Interviewer: The target is ferredoxin from Gloeobacter: MDGSQPAGSVQDQMWRCIDLCLSAHHMCLATAMHRIELGGEAADLAQVRLLLDCAELCQTHANLMSRQSEFHVRVSPLCAEACNRAATACEMLKDDPQAQACAKACRLASESCEKMTYAGSALGATA

The starting minibinder is: MSRAEMAAENVKWLERIYRKHGINNPRLRRIILAIATQMYPTRDLLSPEERAEFERFYEELLR

In silico complex, binder last:
């Protein structure tokens, strides 16, 4: 038997995911505002919509995890997908440091959301 | 930067964008309202004065 402690395993992972999702949420909102400010009436509204969708899913996922809603496992993969798409779009904006920081926040959130998806699947073995 | 500092900065940024671009542009105004709506649940991160100002701004967007 290994002597490793399981302390904070799933719960610590969940708190980290909440924090990363809320950070990605704020970064996506800031980046959407940045793109609107740069583009004015010519702003790429599809890109802005993607960022707003990602921000909303991140907030929703964080809220569901915070109250231990059974629905968080179904939202995790959708949140991860939205974060990956937002990150890809932001990475293409190579001359925009705001967008590059957003991409990093979204990639971290996506990785954490994917882990929450897997943890939920593994826990289903007890049912 | 803390989430409270980001929230305060984002609200000021959104209002600036509205004043510069959104007053006479209905499409941008709708997008600005959508952004503000996502900020609204976390308005408790703001100081009382910042929160009151944000709430007045939000009401203006809803008109």

Designer: All structures and outcomes here are computer predictions, with nothing measured in a lab.

Interviewer: The first trial is N25F+I35L. Binder loop residue N25 hydrogen-bonds to target E41, and I35, in helix 2, packs against target M33 and L52.

Designer: It underperforms badly in silico. The complex has no reliable placement, so neither replacement can be singled out.

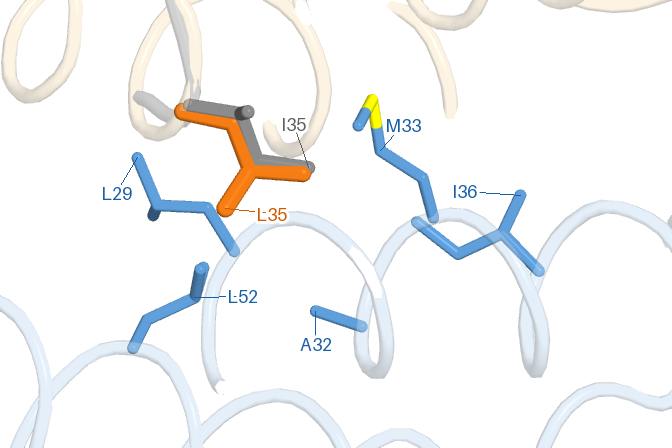
I35L overlaid on the parent's pose near target L29, M33 and L52, with the old side chain gray, the new orange and target residues blue. Here and below, any dashes link polar atoms that lie close in one sampled model; the discussion ignores those that don't recur across predictions.

Interviewer: What about L14V? That helix 1 leucine rests against target M33.

Designer: It is predicted to be very harmful. The docking becomes uncertain, so contacts offer no explanation, though valine's β-branching may suit the helix poorly.

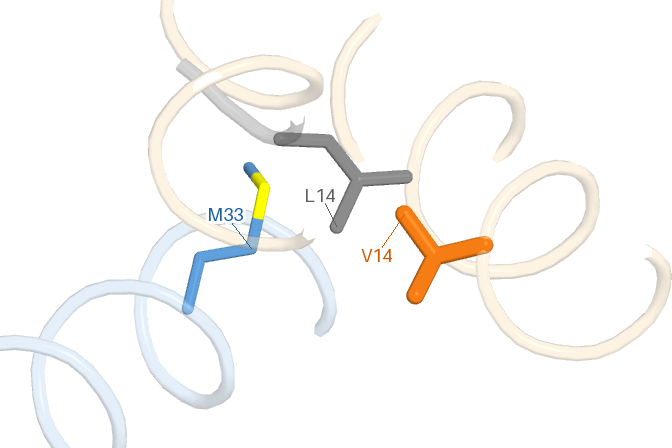
L14V overlaid on the parent's pose beside target M33.

Interviewer: And Q38M? In helix 2, Q38 lies against target L29, A55 and E56 and hydrogen-bonds to the backbone of L52 and E56.

Designer: It underperforms in silico. Methionine packs there and gains a backbone hydrogen bond to target Q59, but probably cannot make up for the lost amide bonds.

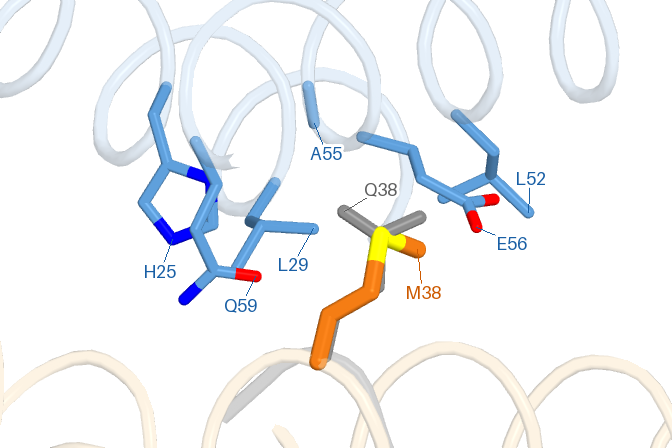
Q38M among target L29, L52, A55, E56 and Q59.

Interviewer: Next is A34M+M39L, in helix 2. A34 grazes target L52, while M39 contacts target L29 and M33.

Designer: The pair is predicted to be harmful. M34 finds no stable partner, L39 loses target M33, and hydrogen bonds to target E41 and E56 disappear. Either replacement could be responsible.

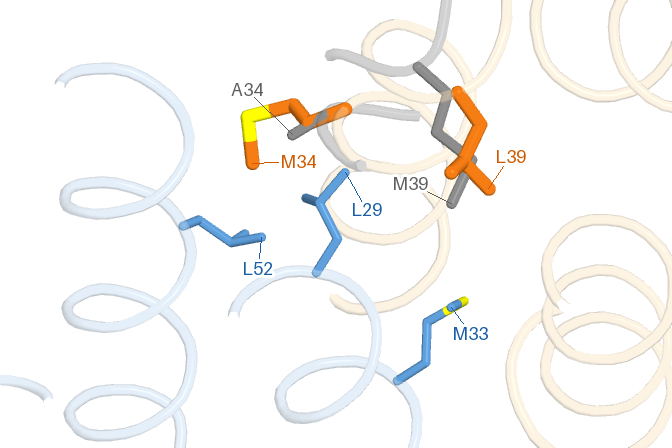
A34M+M39L near target L29, M33 and L52.

Interviewer: How does M6E+T42I fare? M6, in helix 1, leans on target H26; loop residue T42 brushes target H26 and Q59.

Designer: It is predicted to be harmless, without gain. E6 hardly reaches target H26 and I42 makes no lasting contact, suggesting neither original is essential. The parent sequence stays.

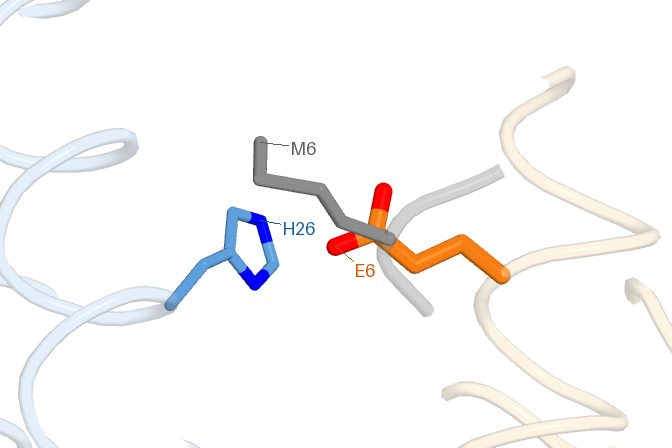
M6E beside target H26.

Interviewer: Then I17L, where the helix 1 isoleucine meets target M33 and E37?

Designer: It outperforms the parent sequence in silico by a wide margin and is carried forward. Leucine keeps both contacts and adds target I36. Its branch sits farther from the backbone, which probably fits this hydrophobic patch better.

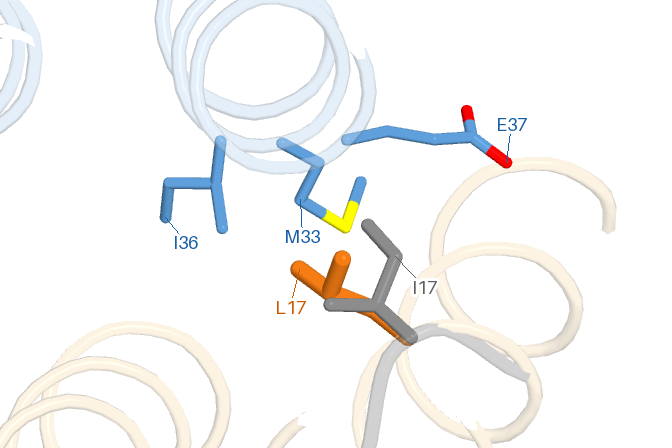
I17L with target M33, I36 and E37.

Interviewer: What does L14A do to the position touching target M33?

Designer: It is predicted to be harmless, but is not kept. Alanine scarcely reaches M33, so bulk seems dispensable here. Valine's trouble may have been its shape, although that trial predates L17.

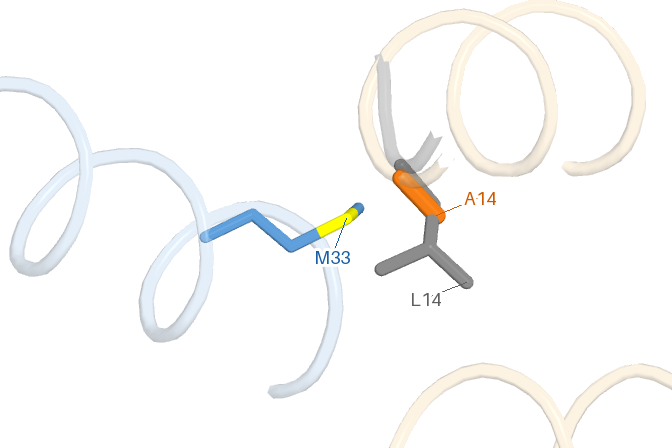
L14A beside target M33.

Interviewer: And Q38M on this parent sequence? Q38 contacts target L29 and E56, still bonding to the L52 and E56 backbone.

Designer: Again it underperforms in silico. Methionine adds packing against target L52 and A55 but forms no hydrogen bonds, suggesting that polar anchoring matters more.

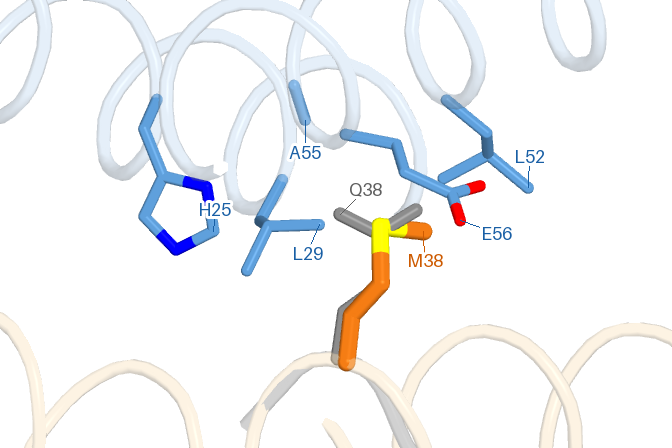
Q38M among target L29, L52, A55 and E56.

Interviewer: What about Q38Y, replacing that same backbone-bonded glutamine?

Designer: The prediction is strongly harmful. Tyrosine contacts target L29 and L52 and hydrogen-bonds to E56, but both backbone bonds vanish. Binder R3 and N10 also lose bonds to target D19 and H26, so the ring may displace the binder.

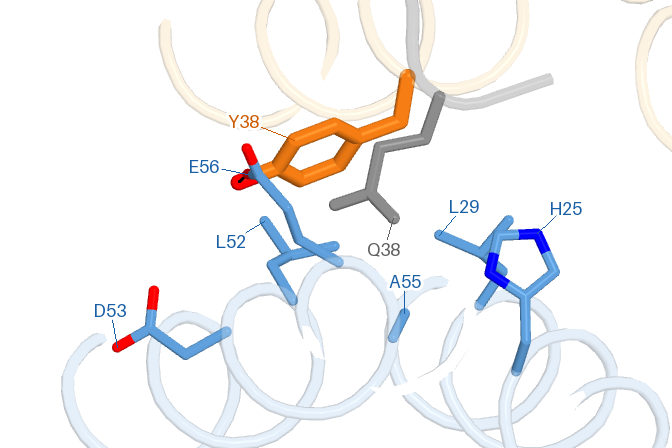
Q38Y near target L29, L52 and E56.

Interviewer: Now M6Y+W13S. M6 touches target H26. W13, also in helix 1, covers target A30, M33, H34 and Q98 and hydrogen-bonds to E37.

Designer: The pair is predicted to be harmless, leaving the parent sequence in place. S13 retains only target M33, while Y6 adds target M27 and binder K20 forms a salt bridge with target E37. Those gains might offset the losses.

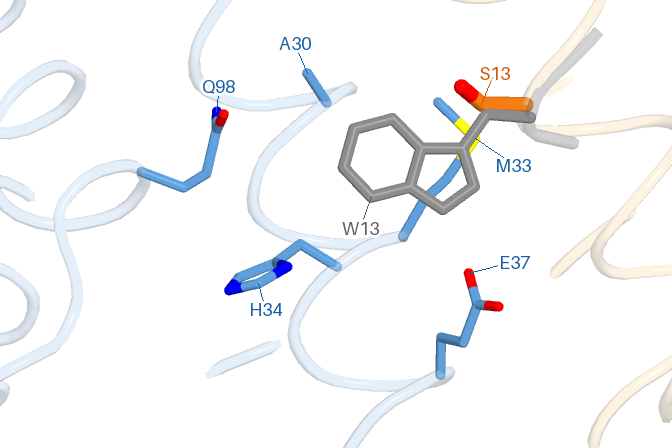
W13S facing target A30, M33, H34, E37 and Q98.

Interviewer: And M39F+L45K? M39 sits against target L29 and M33, and the binder's loop residue L45 skims target H26.

Designer: It underperforms severely in silico. F39 keeps both partners and K45 has none, while binder N10 and Q38 lose bonds to the backbone of target H26 and E56. The rigid ring may crowd the interface, but lysine could contribute.

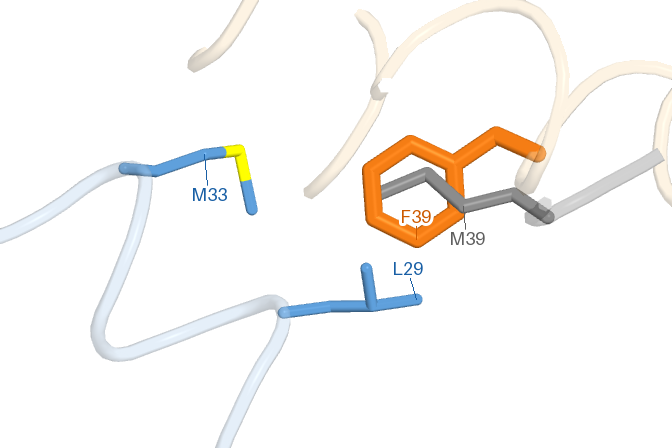
M39F with target L29 and M33.

Interviewer: Next, A7P+I35L. A7, in helix 1, lightly touches target H26; I35 contacts target M33 and L52.

Designer: This is predicted to be very harmful. L35 adds target L29, but P7 has no stable contact, and binder R3 and N10 lose their bonds to the target. Proline probably distorts helix 1, though I35L has now appeared in both this and another poor pair.

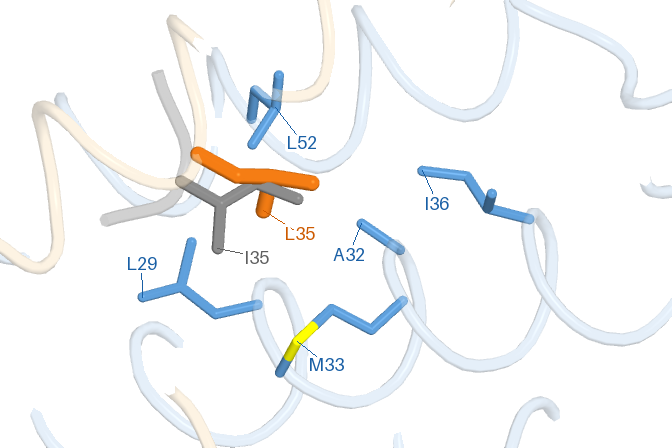
I35L among target L29, M33 and L52.

Interviewer: What of L17M+L45V? L17 spans target M33, I36 and E37, and binder L45 just reaches target H26.

Designer: It falls far behind, underperforming in silico. M17 holds only target E37, V45 makes no lasting contact, and binder W13 loses target A30. Leaving the hydrophobic patch is a plausible cause, though not isolated.

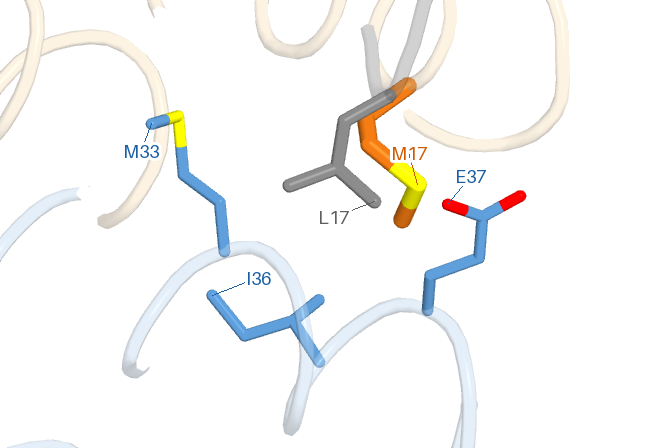
L17M near target M33, I36 and E37.

Interviewer: Then H21K+R29K. H21, in helix 1, grazes target E37; binder R29, in helix 2, has no regular target partner.

Designer: The pair is predicted to be helpful, and both enter the parent sequence. K21 hydrogen-bonds to the backbone of target I36 and E37, while K29 stays out of contact. Lysine may suit the carbonyls at this target helix's end, but the credit cannot be divided.

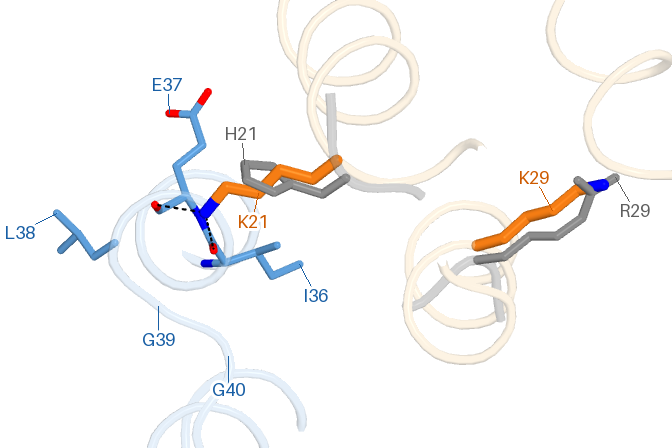
H21K+R29K, shown with target residues I36 through G40.

Interviewer: How about R3H+T42N? R3, in helix 1, forms a salt bridge with target D19 and contacts L22 and H26. T42 brushes target H26 and Q59.

Designer: It outperforms the parent sequence in silico, and both are kept. H3 hydrogen-bonds to target D19's side chain and backbone and nestles against L22, S23 and H26. N42 hydrogen-bonds to target Q59. Together, these close polar contacts probably outweigh the salt bridge.

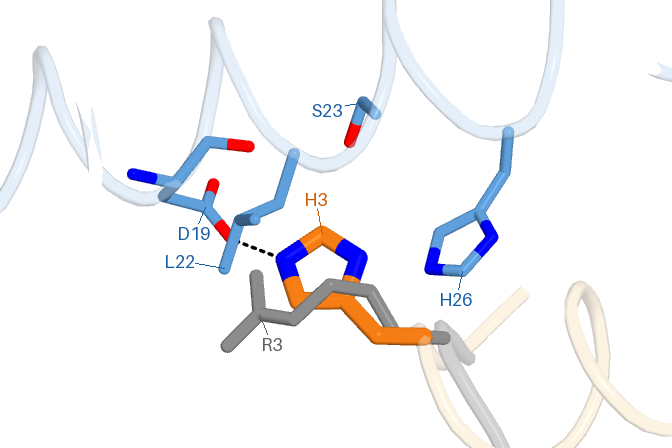
R3H with target D19, L22, S23 and H26.

Interviewer: And W13V+Q38F? W13 covers the target patch around M33 and bonds to E37; Q38 bonds to the backbone of target L52 and E56.

Designer: The predicted effect is very harmful. V13 touches only target M33, and F38 meets target L29, L52 and E56 without hydrogen bonds. Earlier results at binder position 38 make phenylalanine the likelier cause.

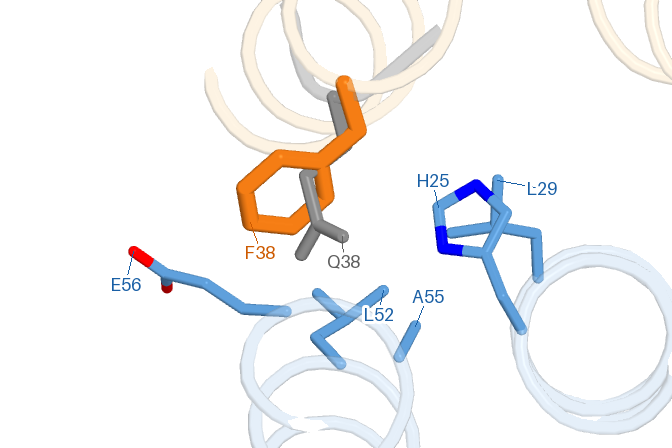
Q38F near target L29, L52 and E56.

Interviewer: What happens with K21L? K21 lies against target E37 and bonds to its backbone.

Designer: It is predicted to be harmless and is not adopted. Leucine only skims target I36, E37 and G40, so lysine's bond appears optional, which leaves the earlier pair's gain less well explained.

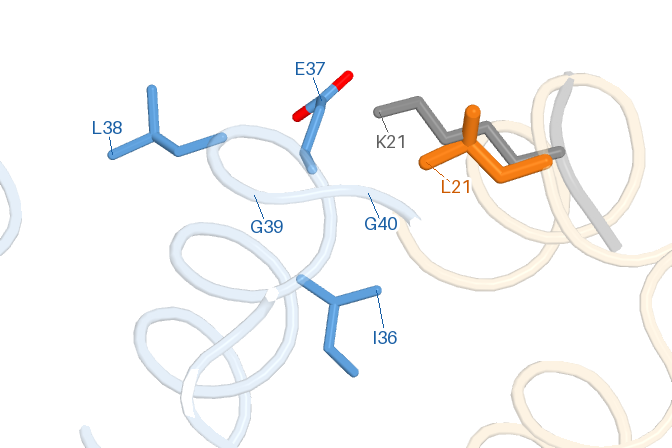
K21L near target I36, E37 and G40.

Interviewer: Next is W13V+L28R. W13 has its broad contact around target M33, and L28, in helix 2, touches target I36.

Designer: It performs on par in silico, so the parent sequence stands. V13 keeps only target M33, and R28 barely reaches target I36. This tolerance points further toward Q38F as the problem in W13V+Q38F.

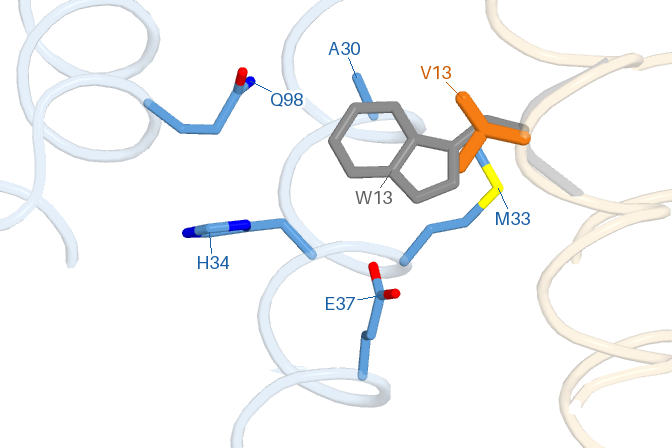
W13V facing target A30, M33, H34, E37 and Q98.

Interviewer: And K20Y, where the helix 1 lysine forms a salt bridge with target E37?

Designer: It is predicted to be harmless, with no advantage. Tyrosine has no stable target contact, so that bridge probably contributes little.

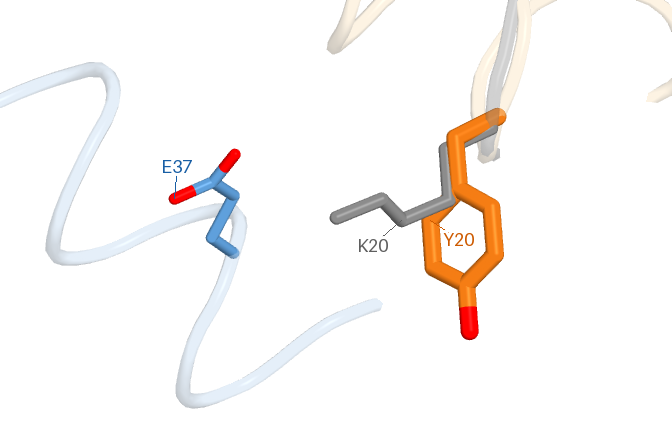
K20Y near target E37.

Interviewer: Which design is best overall?

Designer: The one carrying R3H+I17L+H21K+R29K+T42N, which far outperforms the start in silico and has a confidently predicted interface: MSHAEMAAENVKWLERLYRKKGINNPRLKRIILAIATQMYPNRDLLSPEERAEFERFYEELLR

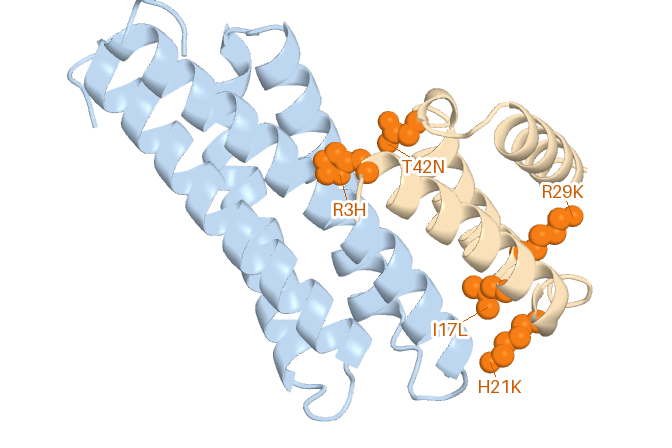
The final complex, with the target pale blue, the binder pale orange and side chains differing from the start as orange spheres.

Interviewer: So what does this target want from a binder?

Designer: The predictions favor leucine at binder position 17, against target M33, I36 and E37, and glutamine at 38, bonding to the target's L52 and E56 backbone. They support keeping hydrophobic I35 and M39 over target L29, M33 and L52, although those changed only in pairs. H3 with N42 is favored for hydrogen bonds to target D19 and Q59, and K21 with K29 also helps as a pair.

Binder positions 6, 13, 20, 21 and 28 look tolerant, even where contacts are extensive. The predictions argue against methionine or aromatic rings at 38, valine at 14 and, less certainly, proline in helix 1. Extra packing is not expected to repay the loss of glutamine's bonds to the target backbone.